# Antibody changes at a helical site on a LigA-related protein

A lysine stands on a helix of the target, with an aspartate on one side of it and a tryptophan on the other. The target is a DNA ligase LigA-related protein from Heyndrickxia sporothermodurans, possibly a single domain of it, and the binder is an antibody Fv. Every structure and binding outcome here is computed, not measured.

Target: MKSPDEIKTLIKRRRRQLTVHSFGYYRLNDNIIDDHTFDKWSNELVQLQQEYPELAKQVELHEYFESFDGSTGFDLPTHLPWVADVWYKLKRYMKEEV

Starting design: VH: EVQLVQSGAEVKKPGASVKVSCKASGYTFTIYDIYWVRQAPGQGLEWIGEIESFDGYTNFNEKFKSRATLTVDTSTSTAYLELSSLRSEDTAVYYCARFGSLSYWGQGTLVTVSS VL: DIQMTQSPSSLSASVGDRVTITCKASQNIRRLLAWFQQKPGKAPKGLIYSASKLQSGVPSRFSGSGSGTDFTLTISSLQPEDFATYYCQQDFGDTTTFGQGTKVEIK

In silico complex, binder last:
């Protein structure tokens, strides 16, 4: 059984991951991850938020993910200043790794 | 080309531990999870667990959770499965895999547990 | 955990036959269902992902359908190289589960 801190950490990571990759997809028409991975992360996040609603309220970006049902990333907060920075850092990292 | 190359076959006695390696190449290792799946002789595929290569977050099949350890070394793009307290029924081919729009499997590592 | 049940466990068929294999999930997994083919002594090979999307390099005689809990793999005209064991796999959330497999044999 995972601890509350582990659950909150995963919720945070999934919220951030989905936001960053939605930025690339919707604003740049570009992908780092495949559609399977995005959908898996989306479904996992919806499950976590339904199972642990009180923990989900304590994690950043809650106001944007409260109504997230996993069907689309279109309305995610891709406008936040850090999102583009993280996306371009990931793209650079991928280029250097390969 | 994406490749997952596993360490060689192992022969172990009951009660021992085994550590299987899986070296990834041809893609950015930290972007995709590594899954571990085993197949006992004549049997189906059995998921052991998965690990996020980025930060080492793991999910396990409850059957293996107390005996399995998954780790990654991002500097060598290598994932590891360690299975402890081995029993004869742990005799199987162990696979690492990356799943998604394209799926890639390692060549398999036969682990034989016998006295 | 999400249980995956394949039907049938085995079947016999002739070259040219239409083969249908089904997979049932114990709960809604949307479309996060994959199909794999495995021949003796080899690692499995991916055929279908996301229920119906054909993986690159897989012959068009393979197709997948379904969503939610009921999924189907179809081979429209069985070829000699298609005699193998087929597995469905769910990868919906924090767990991954394989069906028990379906062995397709020569009639």

H: and L: mark the binder's heavy and light chains, each numbered sequentially, and unprefixed residues belong to the target. Each candidate is made from, and compared with, the best design so far, called the incumbent.

At the start, that lysine, K40, forms salt bridges with H:E50 and L:D91. H:E52 pairs with R13 and R14, and H:D55 with R13. CDR-H1 lies against Y93, M94 and E97, H:S101 hydrogen-bonds to D34, and L:K53 pairs with D35.

## L:L32Y and L:D91N

Q: After L:L32Y and L:D91N, does the binder bind the target more or less avidly?

A: Far less avidly, the prediction says, and the starting design stays. In CDR-L1, L:L32 rests against D39 and K40, while L:D91 in CDR-L3 hydrogen-bonds to H36 and pairs with K40. The candidate has no reliable placement. Asparagine gives up the charge and tyrosine may crowd the site, but either could be responsible.

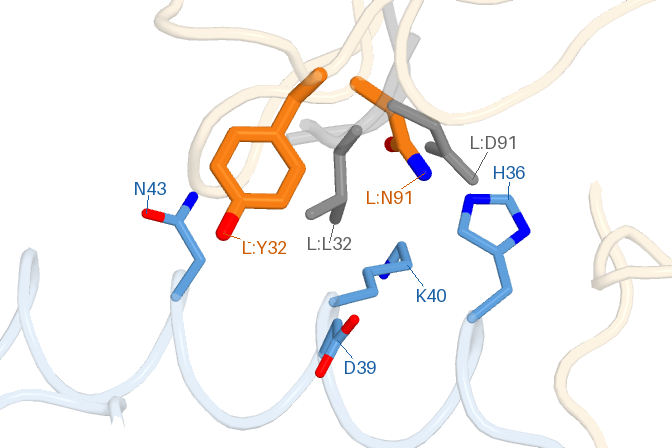
L:L32Y and L:D91N near H36, D39, K40 and N43, with old side chains gray, new ones orange and target residues blue. Throughout, dashed lines are the polar contacts of just the one model drawn; a bond that most other predictions lack is treated as absent in the text.

## H:G100F

Q: True or false: H:G100F makes the antibody a weaker binder.

A: True; it is predicted to become much weaker. This CDR-H3 glycine only grazes D34 and H36, and with phenylalanine no convincing complex emerges. The loop probably lacks room for a ring or needs glycine's flexibility.

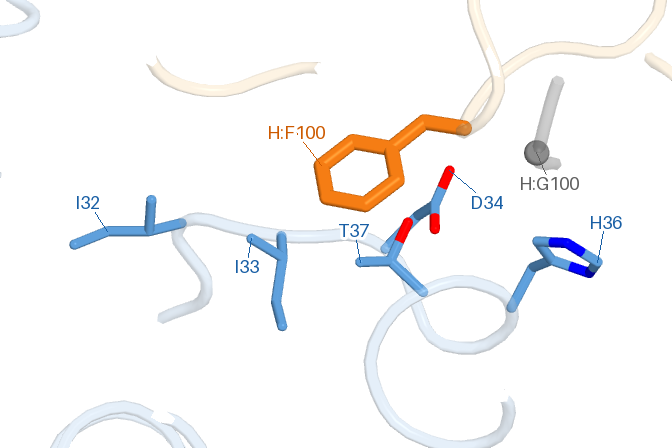
H:G100F laid onto the earlier design's pose, near D34, H36 and T37.

## H:T30P and L:T95I

Q: Describe how the candidate with H:T30P and L:T95I binds compared with the incumbent.

A: It is expected to bind far more weakly. Proline in CDR-H1 presses on Y93, which threonine only brushed, while isoleucine in CDR-L3 loses a faint touch on K40. H:Y57 leaves K2, and L:D94 moves against the like-charged E44. That repulsion or a stiffened CDR-H1 may contribute.

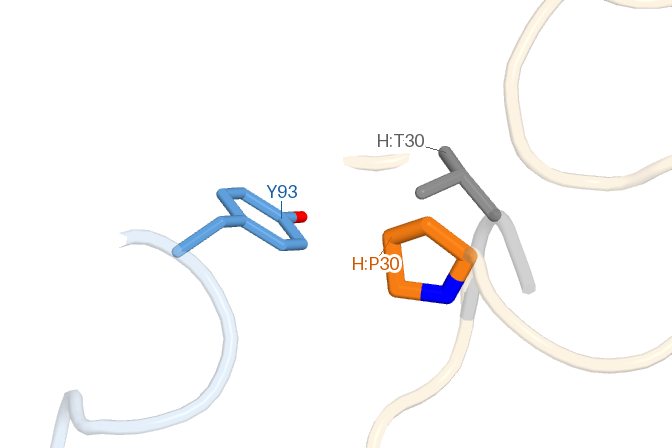
H:T30P beside Y93.

## H:Y27M and L:Y49R

Q: Should H:Y27M and L:Y49R be kept for affinity maturation?

A: No; together they seem to undermine predicted binding severely. Methionine in CDR-H1 just reaches E97, where tyrosine made no lasting contact. The framework arginine leans on H36 but forms no salt bridge with D35, both of which its predecessor skimmed. H:Y32 loses D34, and L:D94 again approaches E44. The lost tyrosines may have supported the loops.

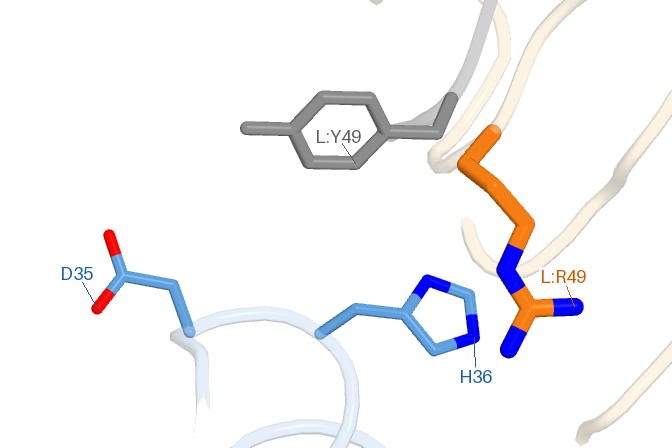
L:Y49R near D35 and H36.

## H:D33I

Q: After H:D33I, does the binder bind more or less avidly?

A: More avidly, the prediction suggests, and this candidate becomes the incumbent. The CDR-H1 aspartate hardly meets K40, whereas isoleucine sits against it. Hydrogen bonds appear from H:T30 to E97 and from H:E52 to W41, although contacts with Y93, D34 and K2 drop away. K40 already has acidic partners, so a nonpolar neighbour for its long hydrocarbon stem may be more useful.

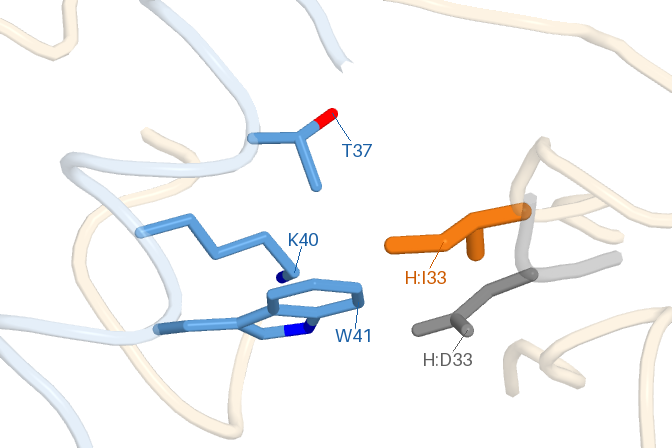
H:D33I near T37, K40 and W41.

## H:D55I, L:Y49N, L:F92Y and L:D94H

Q: True or false: H:D55I, L:Y49N, L:F92Y and L:D94H make the antibody a weaker binder.

A: True; modelled binding weakens. In CDR-H2, H:I55 still touches R13 but cannot form the salt bridge, and L:N49 loses the marginal contacts with D35 and H36. L:Y92 meets N43 and Q47 as phenylalanine did, while L:H94 trades an awkward approach to E44 for hydrogen bonds to Q47. H:T30 also releases E97, and H:F54 leaves L90. The lost salt bridge is a plausible cost, though it is not isolated.

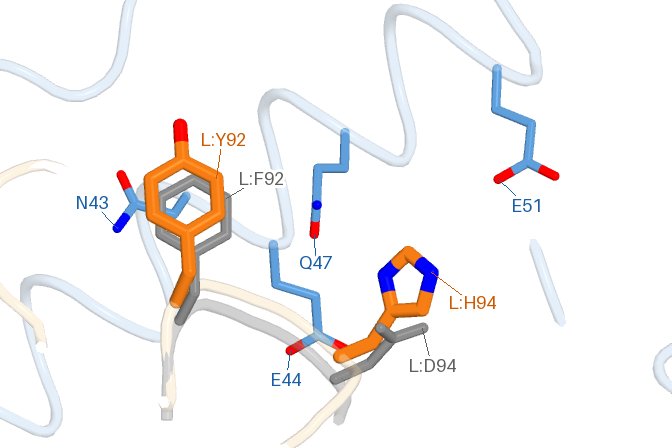
L:F92Y and L:D94H near N43, E44 and Q47.

## H:I31K

Q: Describe how the H:I31K candidate binds compared with the incumbent.

A: It is predicted to bind more weakly. This CDR-H1 isoleucine nestles against I32 and M94; lysine keeps M94 and shifts to I33. H:Y32 regains D34, but H:S101 loses its hydrogen bonds there and H:T28 leaves E97. An unpaired charge probably suits this nonpolar patch poorly.

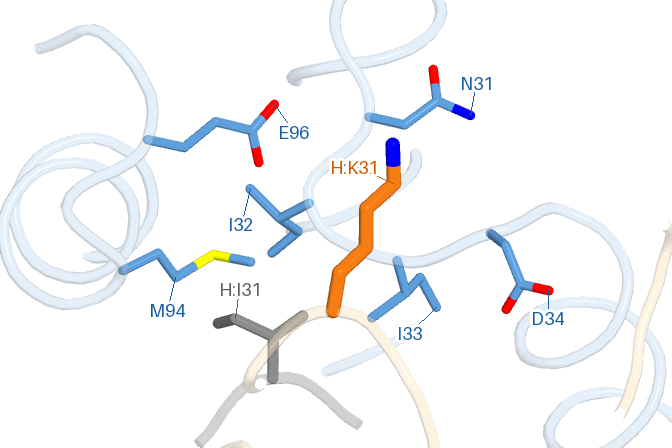
H:I31K near I32, I33, D34 and M94.

## H:T30L and L:T95R

Q: Should H:T30L and L:T95R be kept for affinity maturation?

A: Yes; they seem to boost predicted binding, and both join the incumbent. Leucine gives up threonine's hydrogen bonds to E97, and arginine loses a glancing contact with K40. Neither holds the target consistently in this model, so the contacts do not explain the gain.

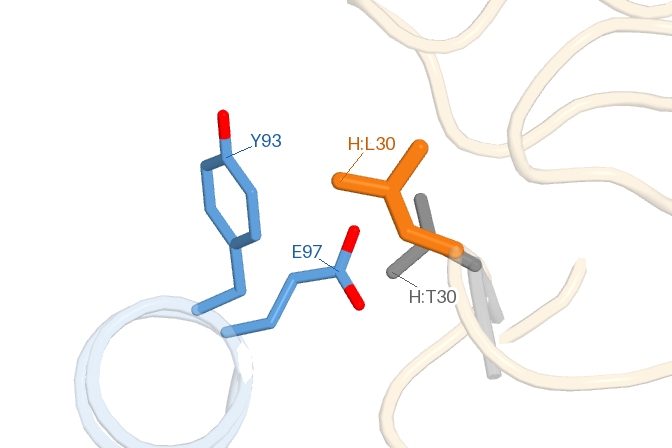
H:T30L near Y93 and E97.

## H:Y57F

Q: After H:Y57F, does the binder bind more or less avidly?

A: Apparently neither; computed binding looks about the same, and tyrosine stays. Either ring in this CDR-H2 position lies against L10 and R13, so the hydroxyl seems dispensable. Elsewhere, L:L32 trades K40 for H36.

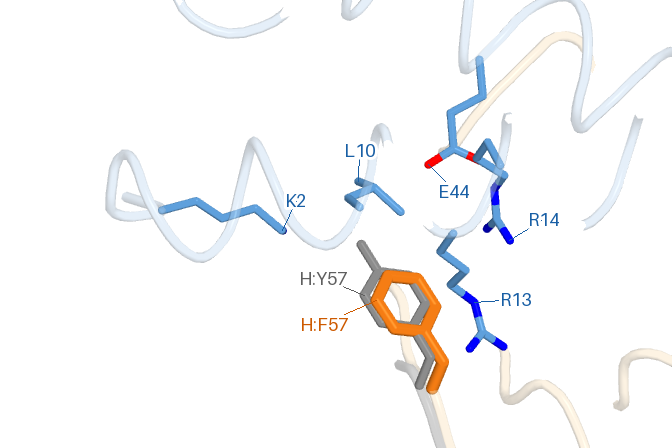
H:Y57F near L10, R13 and R14.

## H:T28Q, H:F29H, H:E52K and H:D55Q

Q: True or false: H:T28Q, H:F29H, H:E52K and H:D55Q make the antibody a weaker binder.

A: True; predicted binding falls sharply, with no dependable docking. H:T28 and H:F29 have little or no contact to lose. H:E52, however, pairs with R13 and R14 and hydrogen-bonds to W41, and H:D55 also pairs with R13. Reversing one charge and erasing the other beside these arginines is the likeliest cause.

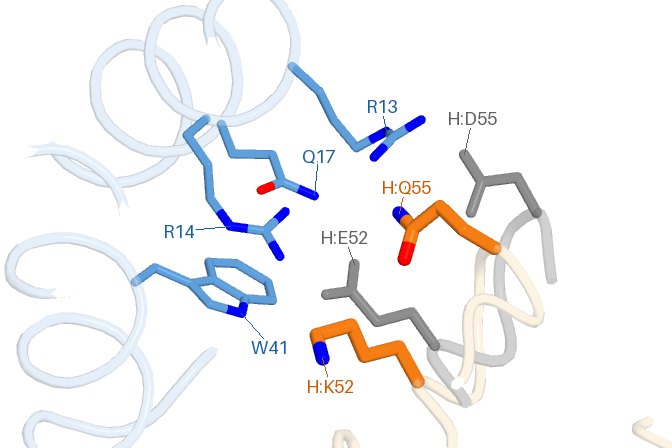
H:E52K and H:D55Q near R13, R14, Q17 and W41.

## H:L30F

Q: Describe how the H:L30F candidate binds compared with the incumbent.

A: It is modelled to bind about as well, so leucine remains. Phenylalanine settles against Y93 and M94, and its backbone hydrogen-bonds to E97, where leucine had no lasting contact. Extra contact does not necessarily improve a design.

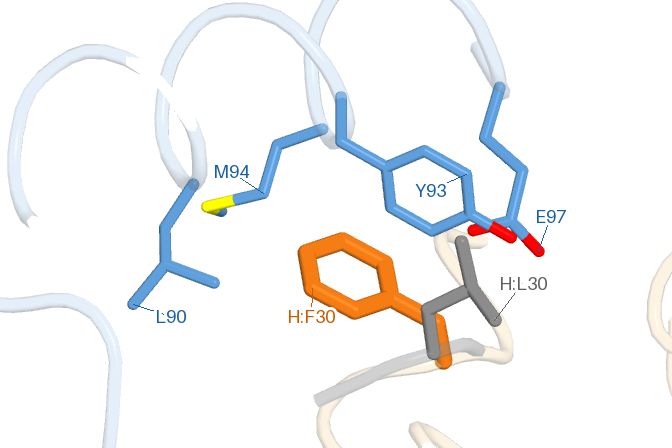
H:L30F near L90, Y93, M94 and E97.

## H:F29L, H:E52G, H:Y57M and L:L32V

Q: Should H:F29L, H:E52G, H:Y57M and L:L32V be kept for affinity maturation?

A: Not as a set; predicted binding suffers badly. Glycine abandons R13, R14 and W41, and methionine keeps L10 but loses R13. Valine merely skims H36, D39 and N43, where leucine rested on D39 and K40, and H:L29 just brushes E97. H:D55 switches its salt bridge from R13 to R14, and L:R30 loses its hydrogen bond to N43. Removing the glutamate is the leading suspect, though the changes cannot be separated.

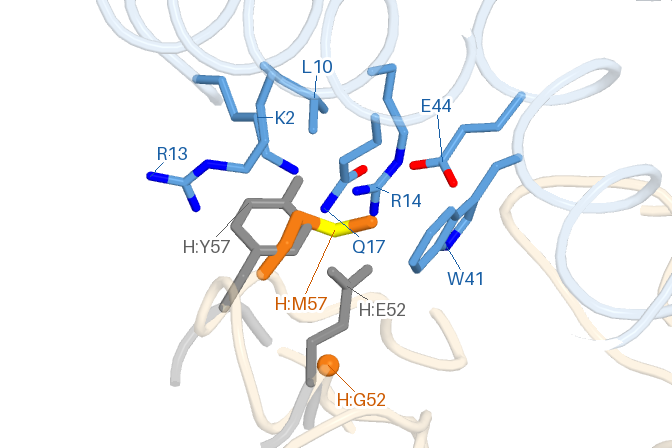
H:Y57M and H:E52G near L10, R13, R14 and W41.

## H:E50R and H:E52R

Q: After H:E50R and H:E52R, does the binder bind more or less avidly?

A: Far less avidly, by the prediction, which finds no trustworthy arrangement. These CDR-H2 glutamates pair with K40 and with R13 and R14, respectively. Arginines would presumably turn that attraction into repulsion.

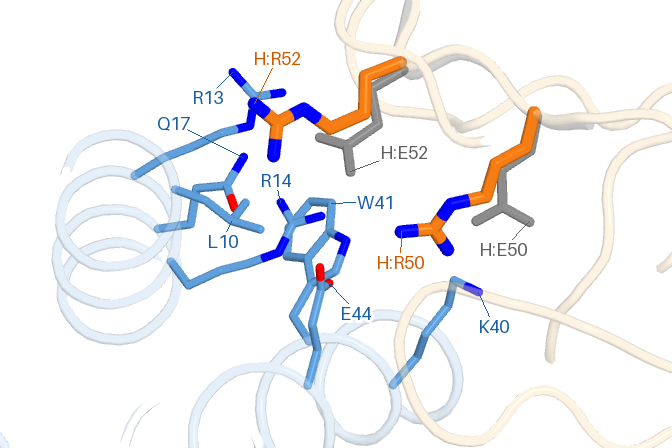
H:E52R and H:E50R laid onto the earlier design's pose, near R13, R14, K40 and W41.

## H:F29L, H:F54I, L:L32S and L:D94S

Q: True or false: H:F29L, H:F54I, L:L32S and L:D94S make the antibody a weaker binder.

A: False; it is predicted to become stronger, and all four enter the incumbent. L:S32 exchanges leucine's contacts with D39 and K40 for a hydrogen bond to N43. L:S94 still touches E44, without aspartate's like charge. In CDR-H2, H:I54 keeps L90 but lets go of Y93, while H:L29, like the phenylalanine before it, stays off the target. The serines offer plausible explanations, but neither is tested alone.

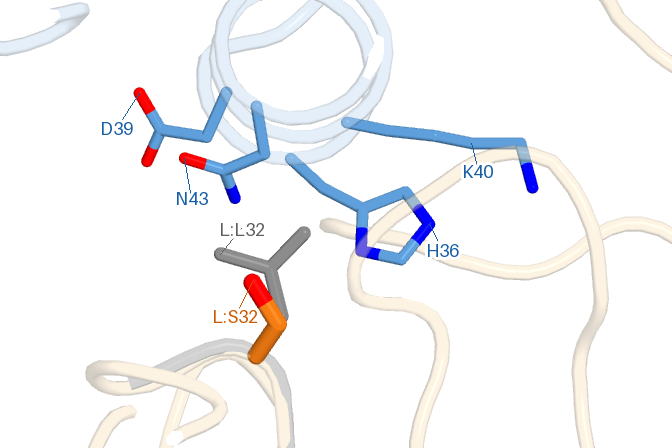
L:L32S near H36, D39, K40 and N43.

## H:L30Y and H:I33E

Q: Describe how the candidate with H:L30Y and H:I33E binds compared with the incumbent.

A: It is expected to bind more weakly. Tyrosine meets M94 and E97 instead of Y93, which leucine touches in the current incumbent. Glutamate gains a salt bridge with K40 but loses isoleucine's contact with W41. The hydrogen bond from H:E52 to W41 also goes, as does the contact of H:I54 with L90, and L:D91 sits less closely on H36. This fits the earlier preference for isoleucine over an acid, although tyrosine may share the blame.

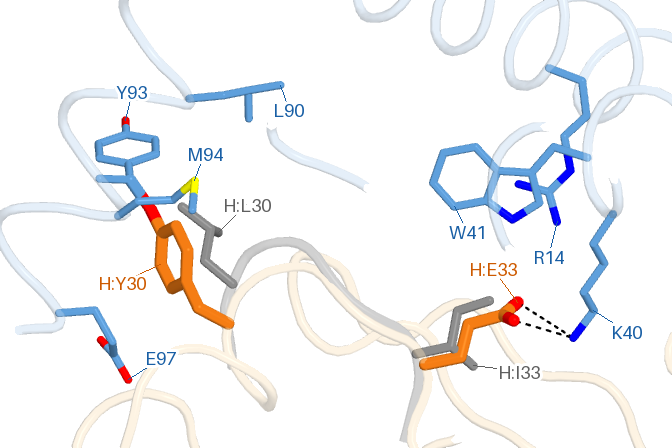
H:I33E and H:L30Y near K40, W41, Y93, M94 and E97.

## H:L102F, L:Y49L, L:F92Y and L:G93D

Q: Should H:L102F, L:Y49L, L:F92Y and L:G93D be kept for affinity maturation?

A: No; the set seems to undermine predicted binding. In CDR-H3, H:F102 loses a faint touch on D34, and H:S101 sits less snugly there. L:L49 meets H36 where tyrosine brushed D35, and L:Y92 preserves the N43 and Q47 contacts. L:D93 keeps the backbone hydrogen bond to K40 and adds one to Q47, but puts an acid against E44. That may cost more than it gains, even with a new hydrogen bond from L:S94 to E44.

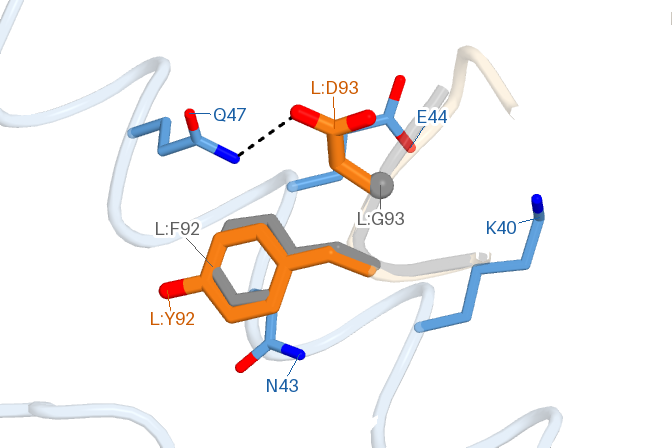
L:F92Y and L:G93D near K40, N43, E44 and Q47.

## The resulting design

The best design carries H:F29L, H:T30L, H:D33I, H:F54I, L:L32S, L:D94S and L:T95R. It is predicted to bind far better than the start, with a confidently modelled interface.

Final design: VH: EVQLVQSGAEVKKPGASVKVSCKASGYTLLIYIIYWVRQAPGQGLEWIGEIESIDGYTNFNEKFKSRATLTVDTSTSTAYLELSSLRSEDTAVYYCARFGSLSYWGQGTLVTVSS VL: DIQMTQSPSSLSASVGDRVTITCKASQNIRRSLAWFQQKPGKAPKGLIYSASKLQSGVPSRFSGSGSGTDFTLTISSLQPEDFATYYCQQDFGSRTTFGQGTKVEIK

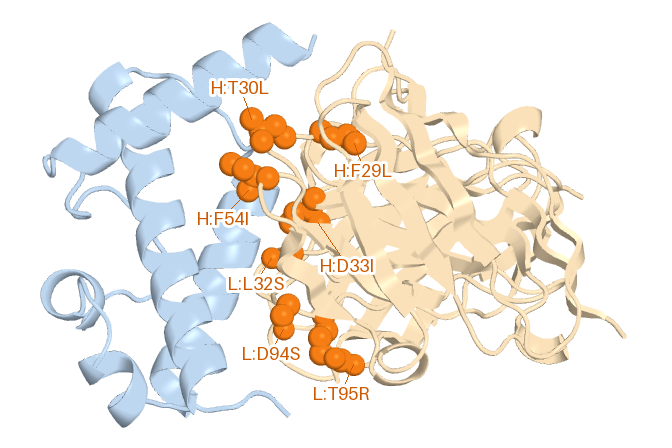
The whole final complex, with the target pale blue, the binder pale orange and side chains that differ from the start as orange spheres.

## What this target wants

The predictions favor acids facing the target's basic residues: H:E50 and L:D91 at K40, H:E52 at R13 and R14, and H:D55 at R13. Every candidate that replaces one fares worse, though always with other changes present.

They also favor nonpolar side chains at H:33, against K40 and W41, and at H:31, against I32 and M94. Either tyrosine or phenylalanine serves at H:57, over L10 and R13, and either leucine or phenylalanine at H:30, near Y93. Small polar residues appear to suit the polar surface, with L:S32 at N43, L:S94 at E44 and H:S101 at D34.

The predictions argue against positive charge facing K40, R13 or R14, lysine at H:31 and a bulky ring at H:100. More tentatively, they disfavor acids at H:33 or beside E44.